# An antibody against a bacterial thioredoxin-like protein, one mutation at a time

The surface this antibody Fv covered ran from a helix, across a methionine-bearing loop, to a strand and the loop beyond it. It was largely hydrophobic, with charged residues at its edges, and it belonged to a bacterial thioredoxin-like fold domain-containing protein.

Target sequence: MKIQILGAGCPKCKQLEAHAREAVATKGVEAKIEKVTDIDEIMEMGVMMTPALVIDGEVKSVGKVLTPDQIAAQL

Starting design: VH: QVQLVQSGAEVKKPGASVKVSCKAFGYTFADYYIHWVRQAPGQGLEWVGWIFPSRDTTRYAQKFQGRVTMTRDTSISTAYMELSRLRSDDTAVYYCARSDFLSYKGWDSWGQGTMVTVSS VL: DIQMTQSPSSVSASVGDRVTIACQASQYILDVLNWYQQRPGKAPQLLIYAADELHSGVPSRFSGSGSGTDFTLTINSLQPEDFATYYCQQTLKLPLTFGGGTKLEIK

Co-folded model of the target and the binder:
């Protein structure tokens, strides 16, 4: 399972990453968490607003910080 | 105060072109999308396209491909929309609006609109 | 393209009424939906973004709900200044698309 956090390193982006790590730990799944910070790469992924959460290539949220429980529900 | 100020009304003949300007105040122009939206008399809102000024990147609705060009001049914080080969059904109010790439908050600022009338 | 369908296309109501306006997307759009108010002769004004987030300065009588494909704008205790046209908009996928509008008229 691949989890990508899209954003240019803003506070909300860091918070979303922390929530994703917590959700993965709580759910007990194996996942690689990757940050995508390059604006051109983010736009190429079809994302026009950050922060964004992408799981196995599927956009799960844009422009908001999901809670750990909300992310766990997507795992 | 964030403000978008558009150029004045235009009257054009079919086959001509029009270039509408949108000057931005009160924020870092290069870091926000500028969208163009039109509204024909008595009708709804139609997205024309956007420009991301820091990268001079554009996207247009397919309906306008080949007839619309969006540009900007970052030195004067101004975006432009040029629509060519005008026809009577291009008669509309044309709005610019900004949106934030970094934080999702909708389109929180709109220009006052520019009436473009196309008549023979 | 993602089509946005608003219902009803118009509604008559009285001051003090509760009004709901529906917006349906033809594809899943997460919660990436805005609501706008447009008074005659004026530019649209943002009311709600992210389906349920109230824009700064918008009265609390406005609220939004929904996710996925079905969304609702609710106006509690309608005021005279609320008689306008309302548009939903998705901004998840290009081309960006608006609903056809709902005209709210005084009864």

All the structures and binding outcomes here were computed, not measured. Numbering is sequential along each chain, and antibody residues are marked heavy or light.

At the start, heavy Tyr33, Phe52 and Phe101 gathered around target Met43. Light Leu94 and Leu96 met target Met48, while light Val32 and Leu92 rested on target Val62. Salt bridges reached target Asp40 and Lys64.

## 1. Heavy Leu102→Tyr

We began in CDR-H3, where heavy Leu102 only grazed target Ala8 and Thr50. With tyrosine there, the candidate was a better predicted binder and became the best design so far.

The tyrosine itself just brushed target Ile39 and Thr50, but neighboring heavy Phe101 gained a backbone hydrogen bond to that threonine, while light Leu30 slipped off target Ser61. The benefit may have come from a better seated loop.

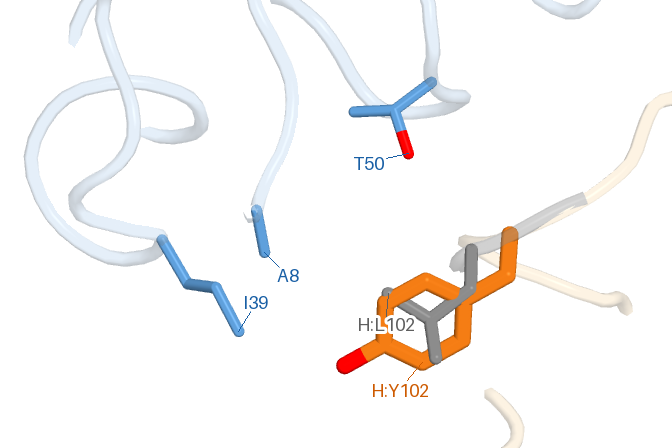
Heavy Leu102→Tyr, with the old side chain in gray, the new one in orange, and target Ala8, Ile39 and Thr50 in blue. The close-ups each come from a single predicted structure, whose polar contacts are dashed; the discussion ignores those that don't recur across predictions.

## 2. Heavy Phe101→Leu

Next door, leucine replaced heavy Phe101, whose ring lay against target Ile39, Ile42, Met43, Met48 and Thr50. Predicted affinity decreased, so phenylalanine stayed.

Leucine kept the main-chain pairing with target Thr50 but lost the packing, and a new contact between heavy Tyr104 and target Lys64 did not compensate. Leucine was probably too small to span this hydrophobic patch.

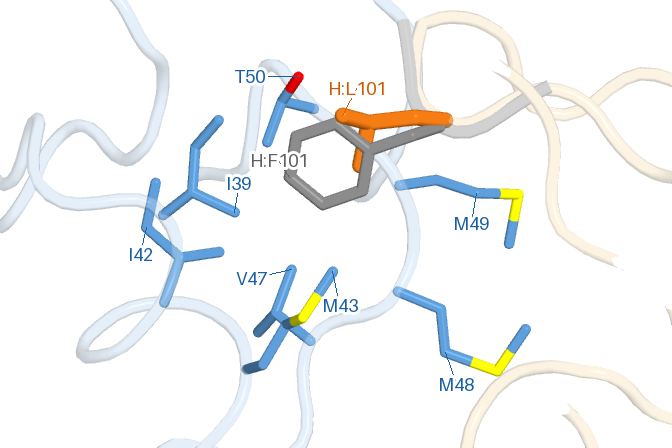
Heavy Phe101→Leu among target Ile39, Ile42, Met43, Val47, Met48, Met49 and Thr50.

## 3. Heavy Phe52→Leu

The same exchange was made in CDR-H2, where heavy Phe52 leaned on target Met43. This candidate was a poorer predicted binder and was set aside.

Leucine still reached the methionine, but heavy Phe101 lost its contact with target Ile42. Perhaps the CDR-H2 ring helped organize the packing around it.

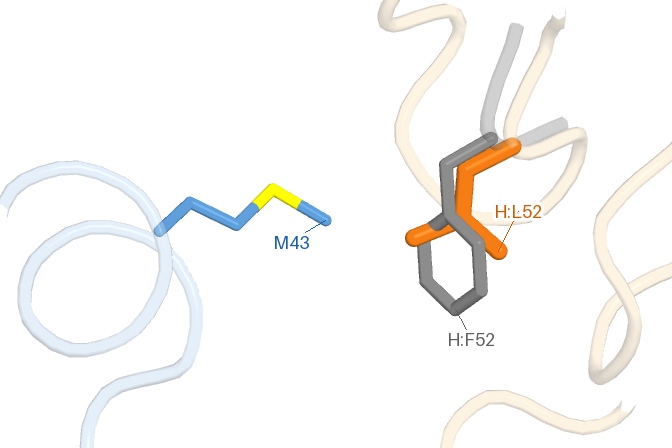
Heavy Phe52→Leu beside target Met43.

## 4. Heavy Thr57→Leu

Heavy Thr57, at the fringe of target Met43, became leucine. Predicted affinity increased, and the mutation joined heavy Tyr102 in the best design so far.

Leucine settled against the methionine, with no other contacts changing. A longer, nonpolar side chain plausibly covered that greasy residue more fully.

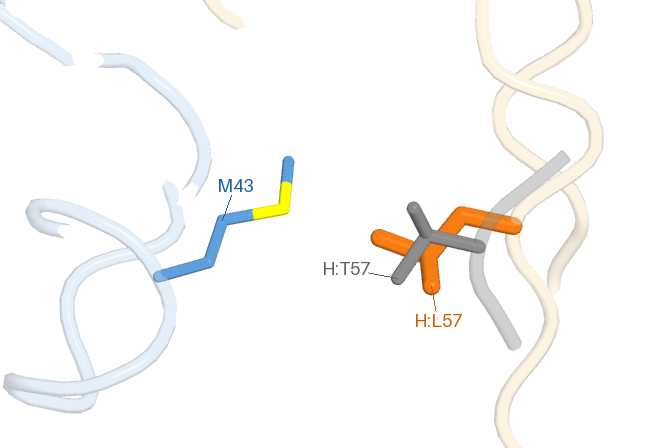
Heavy Thr57→Leu next to target Met43.

## 5. Heavy Tyr102→Gly

Heavy Tyr102 made only glancing contact with target Ile39, Thr50 and Pro51. What happened with glycine in its place? Predicted affinity decreased sharply, and tyrosine was retained.

Glycine skimmed target Lys12, Thr50 and Pro51. Heavy Trp50 gained packing against target Met43, but heavy Phe101 lost the hydrogen bond that had arrived with the tyrosine. Glycine's flexibility may have unsettled the loop.

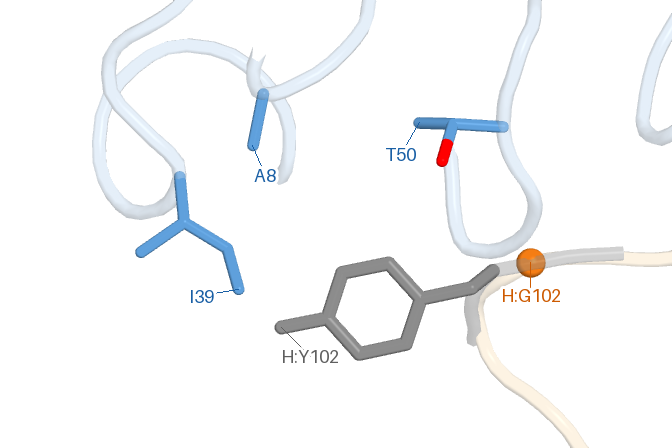
Heavy Tyr102→Gly with target Ala8, Ile39 and Thr50.

## 6. Light Lys93→Met

Over in CDR-L3, methionine replaced light Lys93, which scarcely reached target Met48. The mutation was expected to hurt binding greatly and was dropped.

The new side chain found no lasting contact with the target, and the rest of the interface held. The contacts did not explain so large an effect.

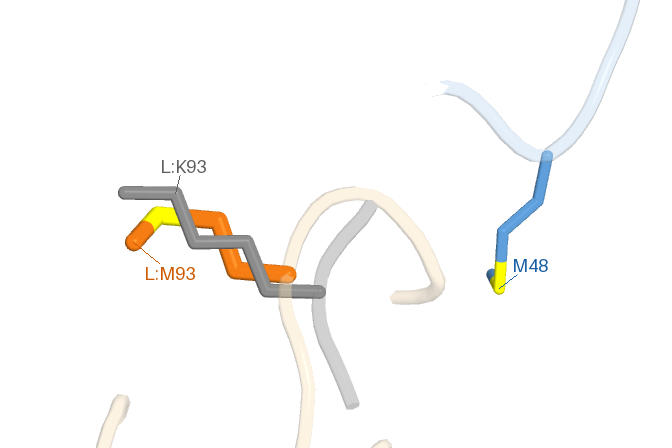
Light Lys93→Met near target Met48.

## 7. Heavy Tyr102→Val

This candidate put valine at heavy position 102, where tyrosine brushed target Ile39, Thr50 and Pro51. It was a poorer predicted binder than the best design so far, which stood.

Valine packed against target Cys10 and made a backbone hydrogen bond to target Thr50, while light Val32 picked up target Met49. Those additions apparently could not replace whatever support the larger ring gave the loop.

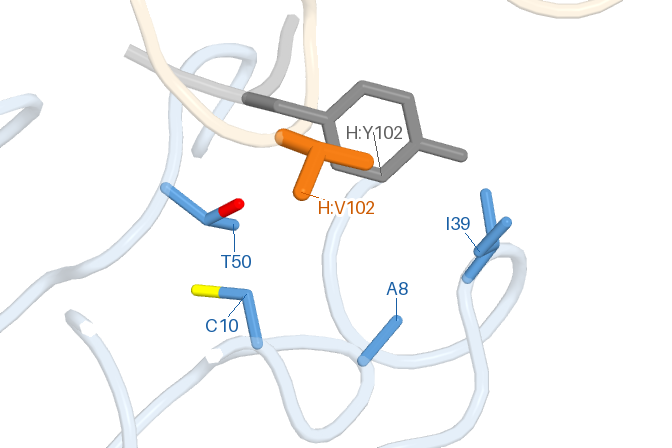
Heavy Tyr102→Val with target Ala8, Cys10, Ile39 and Thr50.

## 8. Heavy Phe52→Ile

Isoleucine then took the place of heavy Phe52 against target Met43. The result was a far poorer predicted binder, and it went no further.

Isoleucine only grazed target Ile39 and Met43. Although heavy Trp50 gained contact with that methionine, heavy Arg55 lost its salt bridge, heavy Phe101 left target Ile42, and light Leu94 left target Met48. Branching close to the backbone may have made isoleucine a more disruptive substitute for the ring than leucine.

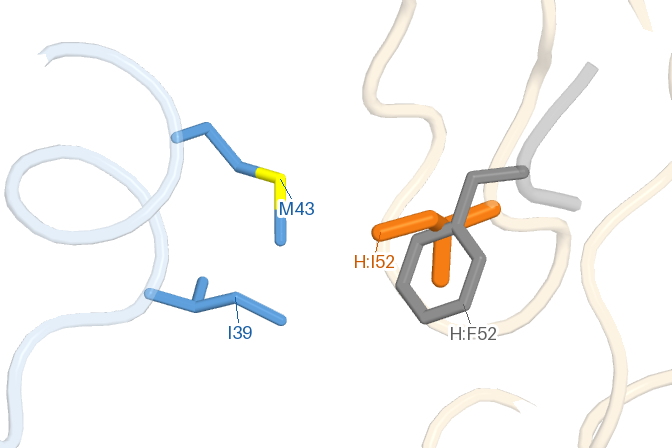
Heavy Phe52→Ile beside target Ile39 and Met43.

## 9. Heavy Tyr102→Asp

Here heavy Tyr102, loosely adjoining target Ile39, Thr50 and Pro51, became aspartate. Predicted affinity decreased steeply, so tyrosine remained.

Aspartate formed a hydrogen bond to target Thr50, while heavy Phe101 lost its hold on target Ile42. That bond probably did not repay the cost of drawing a charge out of water beside a hydrophobic patch.

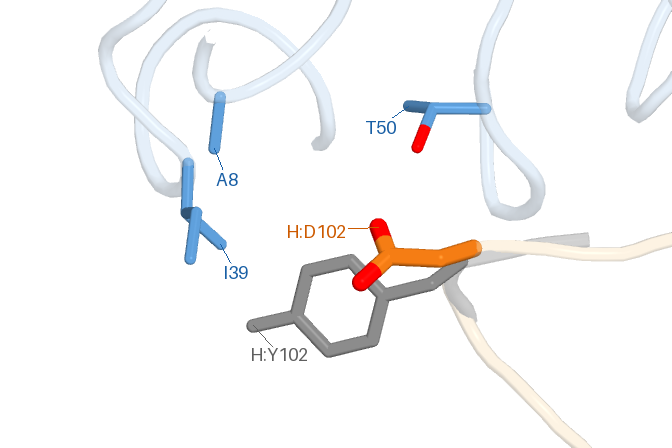
Heavy Tyr102→Asp near target Ala8, Ile39 and Thr50.

## 10. Light Asp31→Gly

In CDR-L1, light Asp31 formed a salt bridge with target Lys64. Changing it to glycine was expected to hurt binding badly, and the aspartate was kept.

Glycine had no stable contact with the target. Since no other contacts changed, the missing charge pair was the simplest explanation.

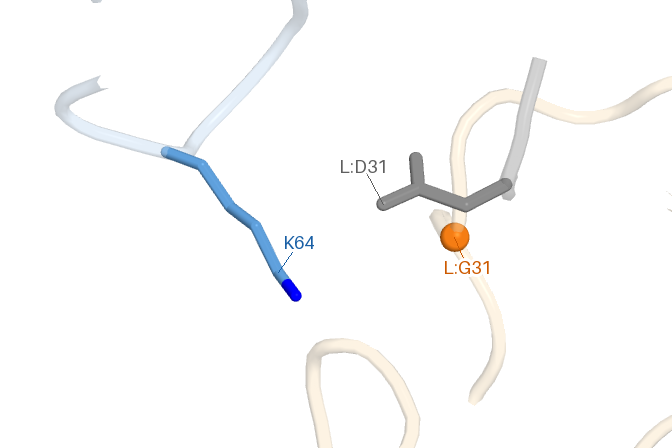
Light Asp31→Gly opposite target Lys64.

## 11. Heavy Arg55→Ser

The other salt bridge linked heavy Arg55 to target Asp40. With serine instead of arginine, predicted affinity decreased, leaving the best design so far unchanged.

Serine made only faint contact with the aspartate. Short and neutral, it presumably could not replace the attraction between opposite charges.

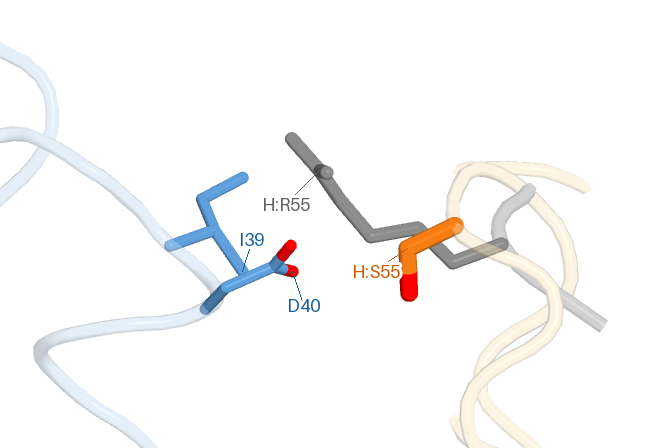
Heavy Arg55→Ser with target Ile39 and Asp40.

## 12. Heavy Tyr104→Val

Valine next replaced heavy Tyr104, which lay against target Met49 and Gly63 and shared a main-chain hydrogen bond with that glycine. This candidate was a better predicted binder and became the best design so far.

Valine preserved both interactions with target Gly63 and traded target Met49 for Val62. Heavy Trp50 also closed onto target Met43. The compact side chain may have fitted more comfortably at the end of the strand.

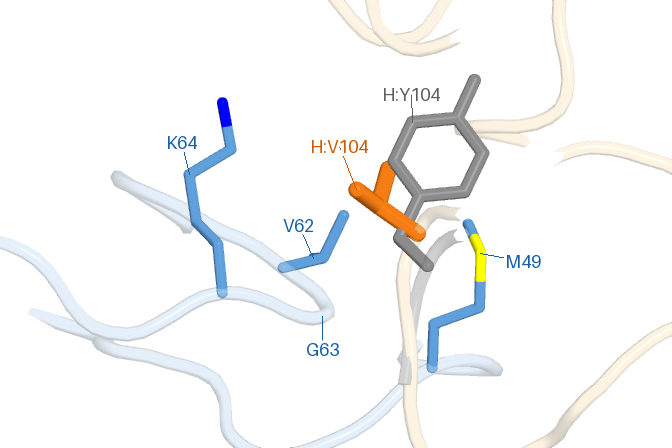
Heavy Tyr104→Val among target Met49, Val62, Gly63 and Lys64.

## 13. Heavy Tyr102→Pro

In this background, heavy Tyr102 skimmed target Lys12, Thr50 and Pro51. Proline there made a much poorer predicted binder and was not carried forward.

Proline packed against target Met49 and Thr50, and heavy His35, light Leu30 and light Val32 all gained contacts. However, heavy Phe101 lost its hydrogen bonding to target Thr50, as did heavy Tyr33 to the backbone of target Met48. Proline's constrained backbone likely bent the loop out of register.

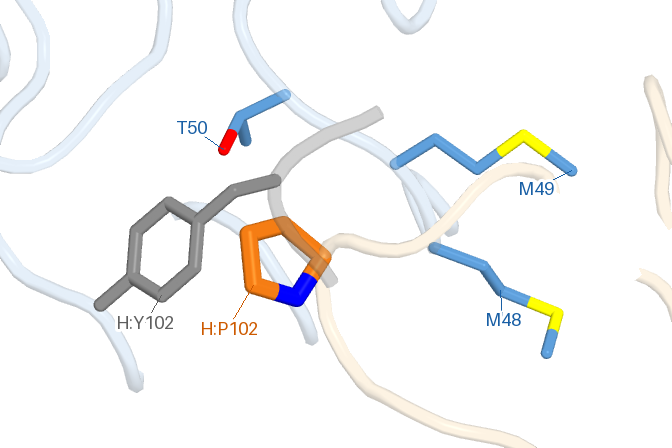
Heavy Tyr102→Pro beside target Met48, Met49 and Thr50.

## 14. Heavy Asp100→Val

Heavy Asp100, in marginal contact with target Met49, was changed to valine. Predicted affinity decreased markedly, and aspartate stayed.

Valine's contact was just as marginal. Heavy Arg55 gained target Ile39, and light Leu94 lost target Met48. These shifts hardly explained the size of the effect, though the aspartate may have helped shape CDR-H3.

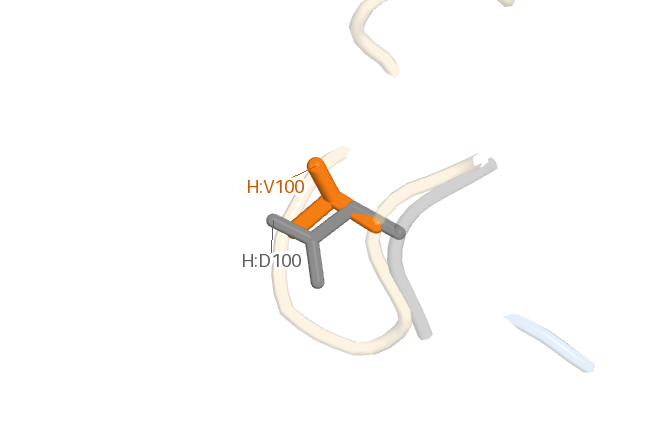
Heavy Asp100→Val, with no target residue close enough to be drawn.

## 15. Heavy Leu57→Thr

Heavy Leu57, resting on target Met43, was returned to threonine. Predicted affinity was essentially unchanged, and the best design so far kept its leucine.

This time threonine also packed against the methionine, and heavy Arg55 gained contact with target Ile39. Leucine's earlier advantage may therefore have depended on its surroundings, which now included heavy Val104.

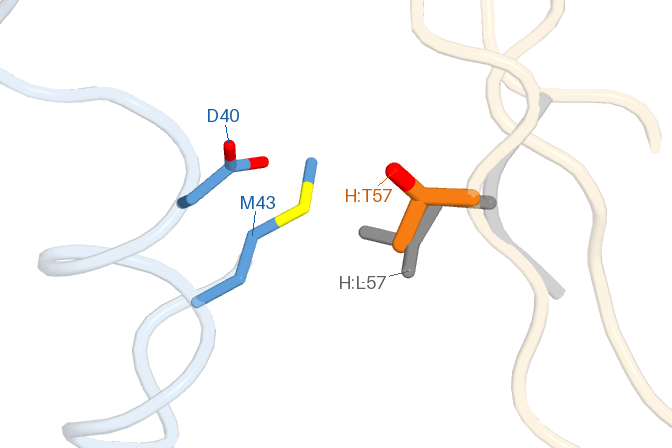
Heavy Leu57→Thr with target Asp40 and Met43.

## What the predictions favored

The best design overall was candidate 12, carrying heavy Thr57→Leu, Leu102→Tyr and Tyr104→Val. It was a far better predicted binder than the start, and its interface was modelled with confidence.

Final design: VH: QVQLVQSGAEVKKPGASVKVSCKAFGYTFADYYIHWVRQAPGQGLEWVGWIFPSRDLTRYAQKFQGRVTMTRDTSISTAYMELSRLRSDDTAVYYCARSDFYSVKGWDSWGQGTMVTVSS VL: DIQMTQSPSSVSASVGDRVTIACQASQYILDVLNWYQQRPGKAPQLLIYAADELHSGVPSRFSGSGSGTDFTLTINSLQPEDFATYYCQQTLKLPLTFGGGTKLEIK

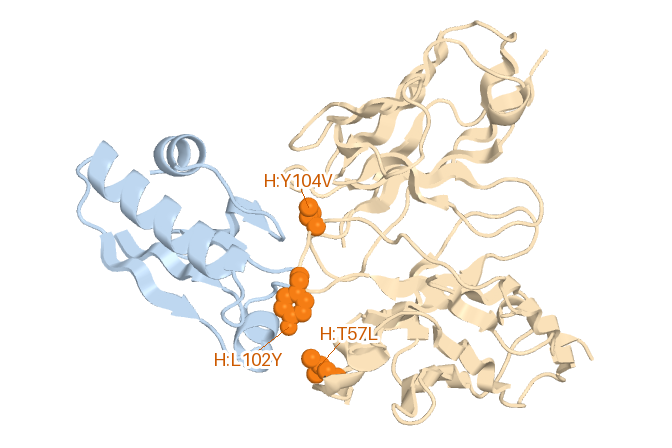
The final complex, with the target in pale blue, the antibody in pale orange, and the side chains changed from the start as orange spheres.

So what did this target want? At the center, the predictions favored aromatic rings at heavy positions 52 and 101, over target Ile39 and Met43. Heavy Tyr33 and Trp50 and light Leu94 and Leu96 surrounded target Met48, although those positions were never varied. Valine was preferred to tyrosine at heavy 104, beside target Val62 and Gly63, whereas leucine's edge at heavy 57 appeared to depend on context.

At the rim, the predictions favored complementary charges: light Asp31 for target Lys64, and heavy Arg55 for target Asp40. They also favored a CDR-H3 backbone hydrogen-bonded to target Thr50, with tyrosine at heavy 102 and especially not glycine, aspartate or proline. The things to avoid were trading that hydrogen bonding for extra packing, and assuming that residues with little target contact, such as heavy Asp100 and light Lys93, were free to be made hydrophobic.